# Tuning a nanobody against YtxJ

The target is the bacillithiol system redox-active protein YtxJ from Flavobacteriales: MENWRTLNTIEGIDAIIEASNHKPQIIFKHSTTCGISANAHHKLENDFSELEGKVDFYYLDLLANRPISNAVADKTGVLHQSPQIILLKNGEVAYTVTHLAINPTKIAEHL

The starting nanobody is: DVQLQASGGGSVQAGGSLRLSCVASQNIFSFQSMGWYRQVPGSQRERVALIQRDRIFYAGSVEGRFTISRDNAKNSIYLQMNNLKPEDSAVYYCRALLSIAYWGQGTQVTVSS

Predicted complex (target, then binder):
Amino acid sequence: MENWRTLNTIEGIDAIIEASNHKPQIIFKHSTTCGISANAHHKLENDFSELEGKVDFYYLDLLANRPISNAVADKTGVLHQSPQIILLKNGEVAYTVTHLAINPTKIAEHL
Amino acid sequence: DVQLQASGGGSVQAGGSLRLSCVASQNIFSFQSMGWYRQVPGSQRERVALIQRDRIFYAGSVEGRFTISRDNAKNSIYLQMNNLKPEDSAVYYCRALLSIAYWGQGTQVTVSS
């Protein structure tokens, strides 16, 4: 997705939290070997217009970035799941959802 | 809807202790995390302590002086604050996370030198 950024550093997590004070930030945890993750990825791709222009969207590849994923859980207080959406606003978690409940329209309701 | 009631704030002299309490309106086993945050006027809210399952995290500035704990039977978390410093003066908030974050009313802590 052309509007999806990559989260692959610890420093990137702190930058995302800070940026959430100015614009909503989304972290999407995804596993390339998981069918449920692939389903969530397709939903987000197909209905991304609900979020487009309204958020900075970060993709986190869990297989390549386990320490980063652990740090996200530590810093946000959101228990790790895959797939998982974490929406940040004003330095805090505004919404989080996992697995088959991931829905772009529902995410947009929390912007 | 989740409600959180924070209490236990007050005025103390530096070196003193306070214990904050936060009671949830429901069973706290289901929360992803609970924690204490603090805020001084004009600044962003700062995370002080967090319980996430069996893991506990503290801000470096309260290292060794503050202890977070929970009592599942009372649906409560606590913050024991020892060796308080004027820099610890703030409004303290408790927070619980499910799919969204819930915040308690603030409780004022004032530490005089």
């Amino acid at each position: 997705m052309e509007n999806w950024r990559t989260l692959n550093t610890i420093e990137g997590i702190d930058a995302i939290i800070e940026a959430s004070n100015h614009k909503p930030q989304i972290i999407f945890k995804h596993s390339t070997t998981c069918g449920i993750s692939a389903n969530a990825h397709h939903k987000l791709e197909n209905d991304f217009s609900e979020l487009e222009g309204k958020v900075d969207f970060y993709y986190l590849d869990l297989l390549a970035n386990r320490p980063i994923s652990n740090a996200v859980a530590d810093k946000t207080g959101v228990l790790h799941q895959s797939p998982q959406i974490i929406l940040l606003k004003n330095g805090e978690v505004a919404y989080t959802v996992t697995h088959l409940a991931i829905n772009p329209t529902k995410i947009a309701e929390h912007l | 809807d989740v409600q959180l009631q924070a209490s236990g704030g007050g005025s103390v002299q530096a070196g003193g202790s306070l214990r904050l309490s936060c009671v949830a309106s429901q069973n706290i086993f289901s929360f992803q995390s609970m924690g204490w945050y603090r805020q001084v006027p004009g600044s962003q809210r700062e995370r002080v302590a967090l319980i996430q399952r069996d893991r506990i995290f503290y801000a470096g500035s309260v290292e060794g002086r503050f202890t977070i704990s929970r009592d599942n039977a009372k649906n409560s978390i606590y913050l024991q604050m020892n060796n308080l410093k004027p820099e610890d003066s703030a409004v303290y908030y408790c927070r619980a996370l499910l799919s969204i974050a819930y915040w308690g009313q603030g409780t004022q802590v004032t530490v005089s030198s």

The site on the target comprises a helix end (A73 to T76), the following loop (G77, V78, L79) and a strand (E92 to V97), with N21 and H110 nearby. Each chain is numbered sequentially, without an antibody numbering scheme. Below, residues belong to the binder unless marked as the target's.

Structures and outcomes alike are computed rather than measured, with every effect resting on how a structure prediction model rates the interface. Each mutant is made from, and compared with, the incumbent, the best design so far.

## The helix end and the strand

What does R55->L + R95->Y + L97->A do? R55 and R95 form salt bridges with target D74 and E92 respectively, while L97 rests against target V78 and V93.

Prediction: The mutant ranks far worse, and the model cannot place it reliably. Removing charge pairs and hydrophobic packing together is probably too much, though no single mutation can be blamed.

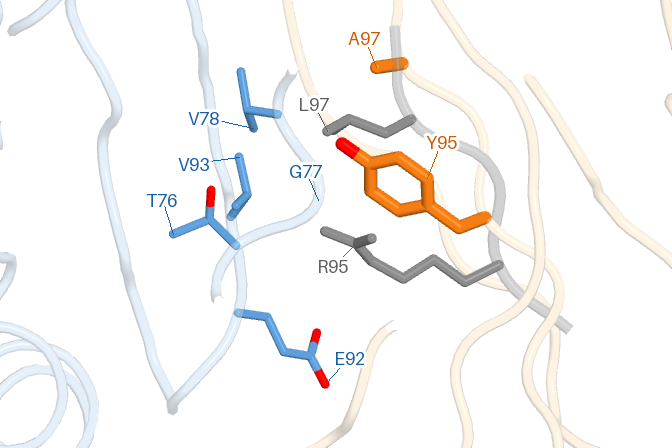
R95->Y and L97->A near target V78, E92 and V93, with old side chains gray, new ones orange and target residues blue. Only one of the repeated predictions is pictured each time, with dashes for its possible hydrogen bonds; the discussion ignores those that don't recur across predictions.

How does Q52->L + R55->L + S99->Q fare? Q52 hydrogen-bonds to the backbone of target A73 and lies against target G77 and L79. R55 pairs with target D74, and S99 shares a backbone hydrogen bond with target T96.

Prediction: The modelled interface improves, and this becomes the incumbent. L52 packs against target A73, G77 and L79, while Q99 keeps the backbone bond and adds contact with target Y95. L55 makes no lasting contact, but R47 now forms a salt bridge with target D74. Better packing at 52 or 99 may explain the gain.

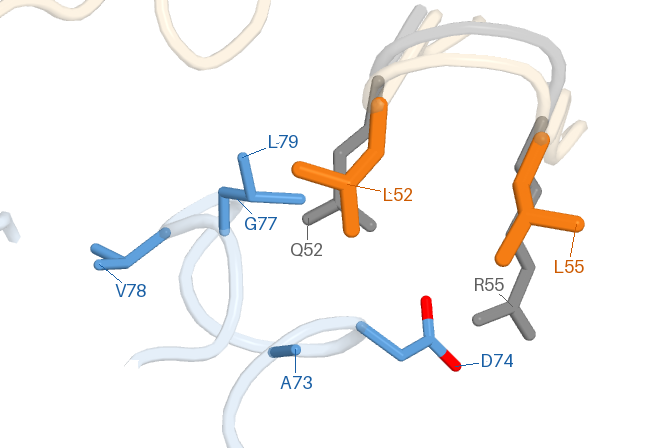
Q52->L and R55->L beside target A73, D74, G77 and L79.

What follows from L50->I + L98->F? L50 only grazes target D74 and G77, as L98 does target T96.

Prediction: A large predicted loss, with no dependable binding pose. Such faint contacts do not explain it; altered side-chain shape might disturb the nanobody's own loops.

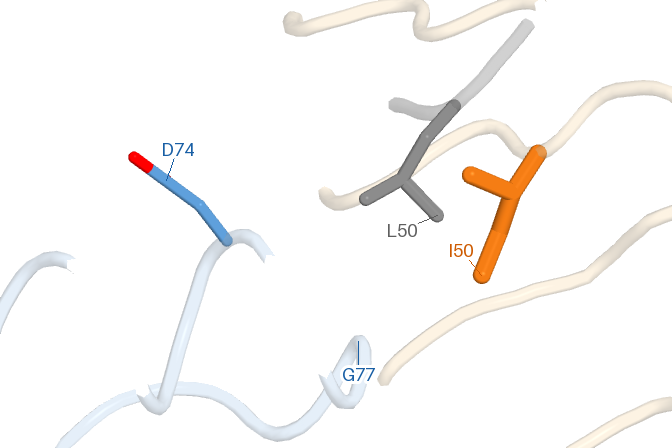
L50->I beside target D74 and G77.

What about R95->K alone? In the incumbent, R95 merely brushes target T76, E92 and V93.

Prediction: The mutant ranks better and is carried forward. K95 forms a salt bridge with target E92, suggesting that the shorter side chain positions its charge better in this design.

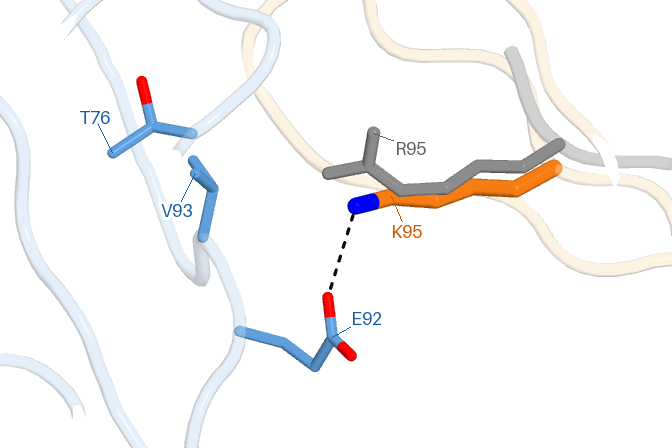
R95->K near target T76, E92 and V93.

What is the effect of K95->R + Q99->T? K95 pairs with target E92, while Q99 touches target Y95 and bonds to the backbone of target T96.

Prediction: The predicted effect is negative. T99 preserves those contacts, but R95 only skims target T76 and V93. The lost salt bridge is the likelier cause, in keeping with the preceding mutant.

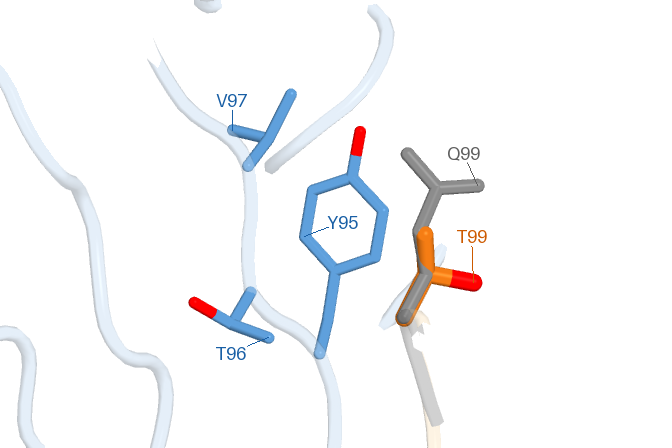
Q99->T alongside target Y95, T96 and V97.

Where does F29->S + Q99->R + I100->S lead? F29 has no stable target contact, Q99 and I100 both lean on target Y95, and Q99 also bonds to target T96.

Prediction: The modelled interface deteriorates sharply, leaving the pose uncertain. Serine may give up useful hydrophobic contact at 100 or internal loop support at 29, but the mutations cannot be separated.

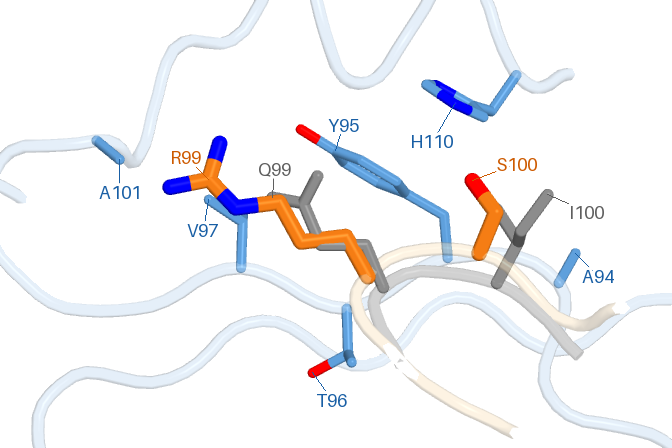
Q99->R and I100->S near target Y95, T96 and H110.

How does L55->R + K95->R compare? L55 has no regular partner on the target, whereas K95 pairs with target E92.

Prediction: A predicted gain makes this the incumbent. R55 recovers its salt bridge with target D74, R47 loses its own, and R95 makes only glancing contacts. Only R55 distinguishes this design from the lower-ranked second mutant, so a positive charge there, facing target D74, appears responsible.

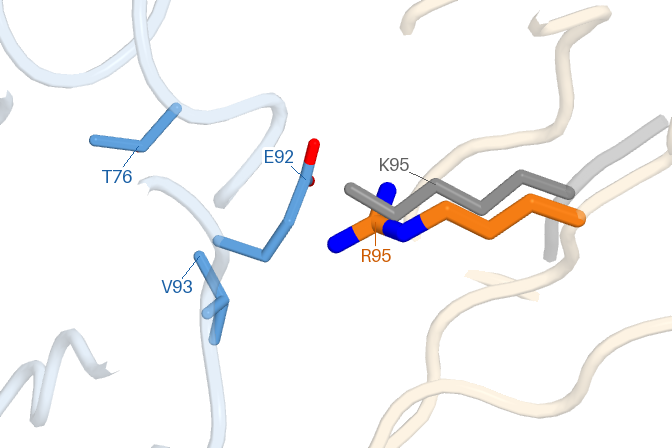
K95->R near target T76, E92 and V93.

## The hydrophobic surfaces of the loop and strand

What happens with L50->V + L52->I + L97->A? L50 lightly touches target D74 and G77, L52 covers target G77 and L79, and L97 sits against target V78 and V93.

Prediction: This ranks far worse, and no convincing pose emerges. All the replacements are nonpolar, so hydrophobicity alone seems insufficient; leucine's reach and shape probably matter at one or more of these positions.

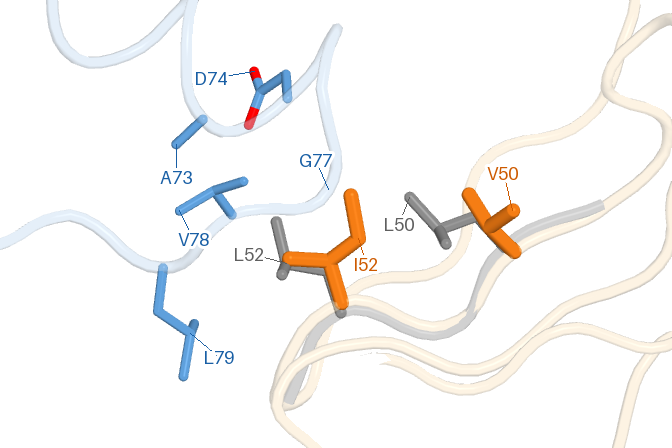
L52->I and L50->V, laid onto the earlier design's pose, near target D74, G77 and L79.

What comes of I100->W + A101->M? I100 contacts target Y95, and binder A101 just reaches target V93.

Prediction: The pair is expected to reduce affinity greatly. W100 meets target H110 instead of target Y95, while M101 settles against target V93. The added bulk may spoil the fit of CDR3 along the strand despite these new contacts.

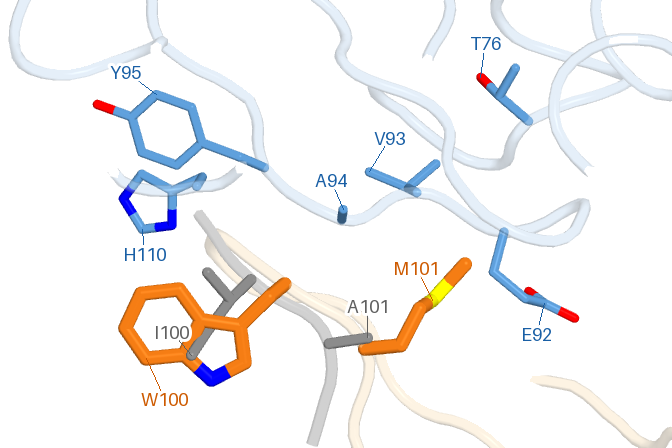
I100->W and A101->M near target V93, Y95 and H110.

How does the interface respond to L52->R + L98->Y + I100->L? L52 lies on target G77 and L79, L98 grazes target T96, and I100 rests on target Y95.

Prediction: The mutant ranks worse. R52 keeps the packing and adds a salt bridge with target D74 and a hydrogen bond to the backbone of target A73. L100 touches target Y95 and H110, Y98 stays peripheral, and Y37 and R95 gain hydrogen bonds to the strand. However, L97 leaves target V78 and R47 loses its bond to the backbone of target D74, losses that may outweigh the additions.

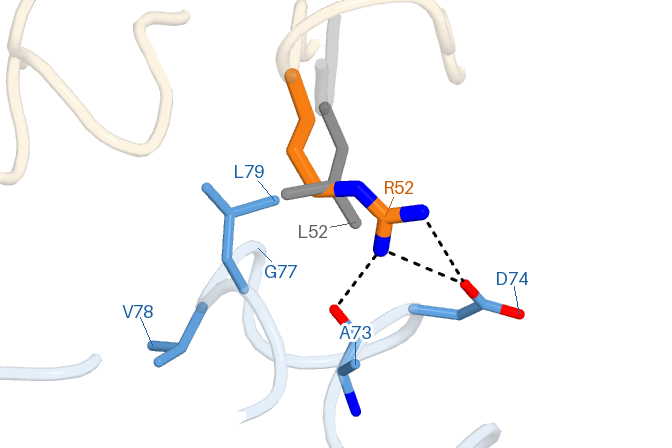
L52->R beside target A73, D74, G77 and L79.

What does R95->L + Q99->F do? R95 brushes target T76, E92 and V93; Q99 contacts target Y95 and the backbone of target T96.

Prediction: The ranking is essentially unchanged, and the incumbent stays. L95 has no persistent contact, F99 keeps only the backbone bond, and Q44 gains a hydrogen bond to the backbone of target N90. Both positions seem tolerant, plausibly because R95 was marginal and a backbone bond needs no particular side chain.

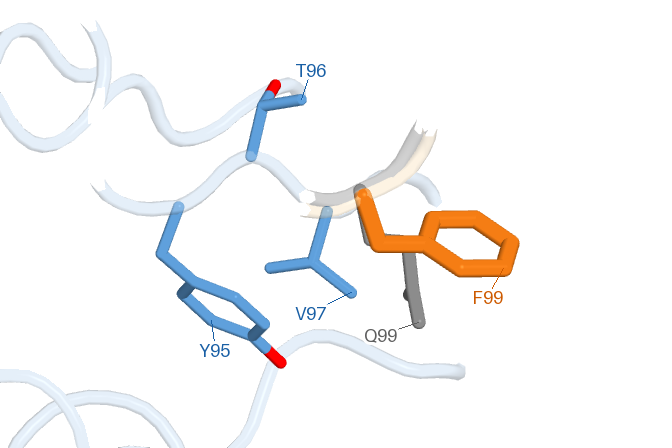
Q99->F alongside target Y95, T96 and V97.

And Q99->S + I100->P? Both original residues touch target Y95, with Q99 also bonded to target T96.

Prediction: The predicted effect is strongly negative, with no trustworthy pose. Serine supported the backbone bond in the starting design, so suspicion falls mainly on proline, which restricts backbone shape.

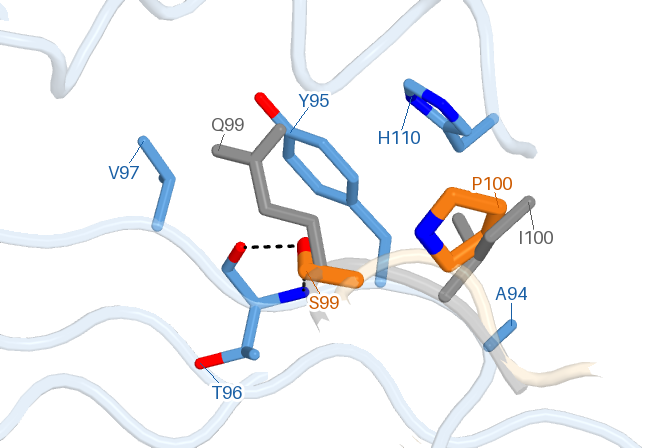
Q99->S and I100->P near target Y95, T96 and H110.

How does L52->N + L97->W rank? L52 packs against target G77 and L79, and L97 against target V78 and V93.

Prediction: Far worse, and the model finds no secure placement. Asparagine may be too short and polar for the loop surface, or tryptophan too large for the space by the valines.

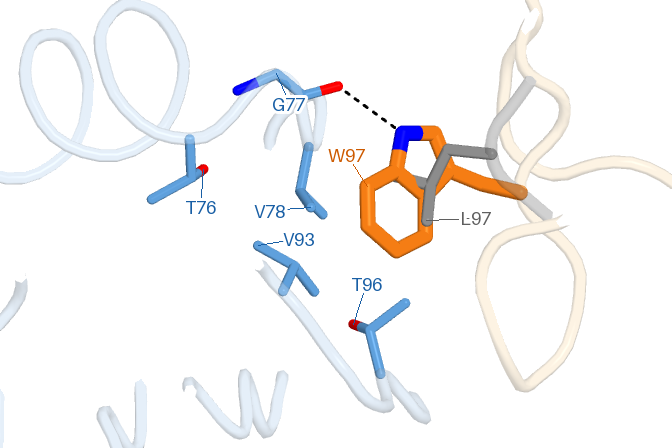
L97->W near target V78, V93 and T96.

## Polar contacts and the strand edge

What results from Q32->N + F57->K? Q32 touches target L79 and hydrogen-bonds to its backbone, while F57 lies against target D74.

Prediction: The predicted effect is neutral, so neither mutation is kept. N32 retains the hydrogen bond and shifts its packing to target V78. K57 stays against target D74 and adds a salt bridge, which may offer little because R55 already pairs with that charge.

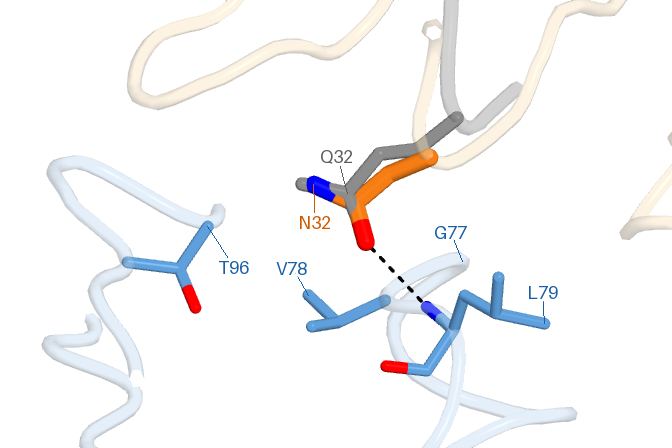
Q32->N beside target G77, V78 and L79.

What does S33->Q do by itself? S33 sits against target G77 and hydrogen-bonds to its backbone.

Prediction: The modelled interface deteriorates. Q33 bonds to the backbone of target T76 instead. Q32 and L52 lose their packing against target L79, and R47 its bond to target D74, although Q32 gains contact with target V78 and Y37 with target E92. The longer side chain probably nudges the nanobody out of its close fit with the loop.

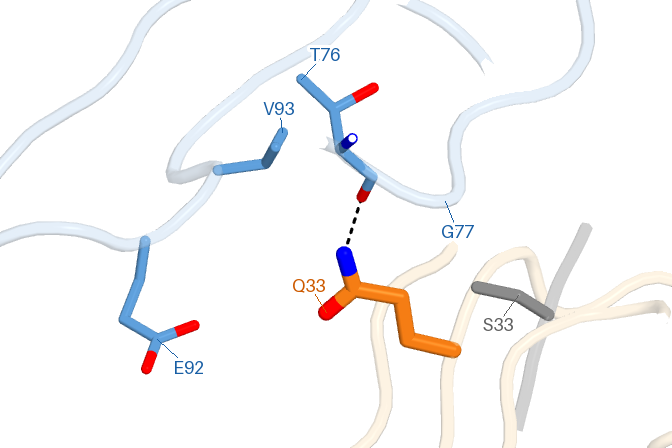
S33->Q near target T76, G77 and E92.

What about I100->P alone, at a position that rests on target Y95?

Prediction: A large predicted loss, without a reliable pose. Proline is enough to cause it, perhaps by removing isoleucine's packing and distorting the backbone next to the bond between Q99 and target T96.

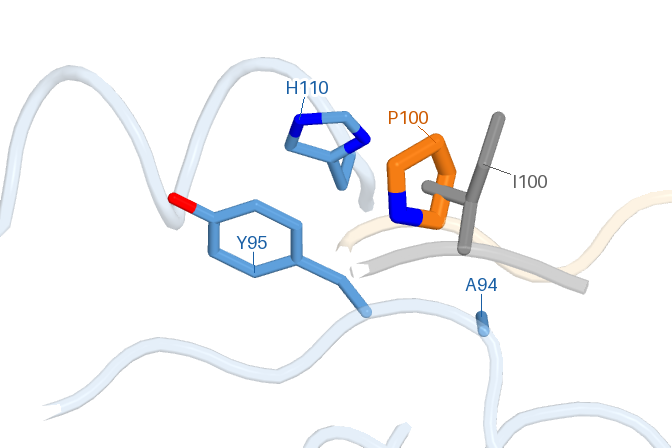
I100->P near target A94, Y95 and H110.

How does R55->E + L98->E fare? R55 forms a salt bridge with target D74, and L98 has only slight contact with target T96.

Prediction: The mutant is expected to reduce affinity. E55 holds no contact, E98 remains peripheral, and I100 loses target Y95. R47 pairs with target D74, while binder A101 and W103 gain contacts with target E92. Repulsion between E55 and target D74 is a plausible cause, though E98 may also unsettle CDR3.

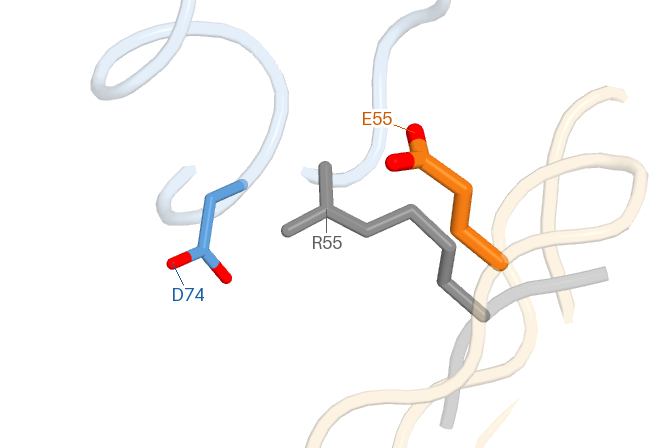
R55->E beside target D74.

## The whole interface

The best design overall is: DVQLQASGGGSVQAGGSLRLSCVASQNIFSFQSMGWYRQVPGSQRERVALILRDRIFYAGSVEGRFTISRDNAKNSIYLQMNNLKPEDSAVYYCRALLQIAYWGQGTQVTVSS

It ranks far better than the start and differs from it only by Q52->L + S99->Q, since positions 55 and 95 have returned to arginine. Neither retained mutation is tested alone, so the credit belongs to the pair.

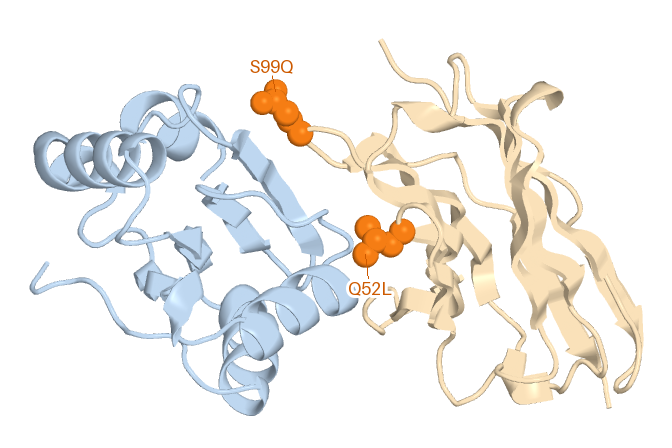
The final complex, with the target pale blue, the binder pale orange and side chains that differ from the start as orange spheres.

The predictions favor medium-sized hydrophobic side chains on the target's nonpolar surfaces: L52 against target G77 and L79, L97 against target V78 and V93, and I100 against target Y95. They also favor positively charged R55 opposite target D74 and small, hydrogen-bonding S33 at target G77. Hydrogen bonds from Q32, R47 and the main chain of Q99 to the target's backbone complete the core.

Positions 32, 57, 95 and 99 appear more forgiving. Lysine at 95 is a predicted gain alongside L55 but is untested with R55.

The clearest things to avoid are proline at 100 and a longer side chain such as glutamine at 33. Combined mutants also argue against shrinking or enlarging L97, replacing L50, adding bulk at 100 and 101, or putting an acid at 55. On this target, the predictions favor preserving a close fit over adding polar contacts at its expense.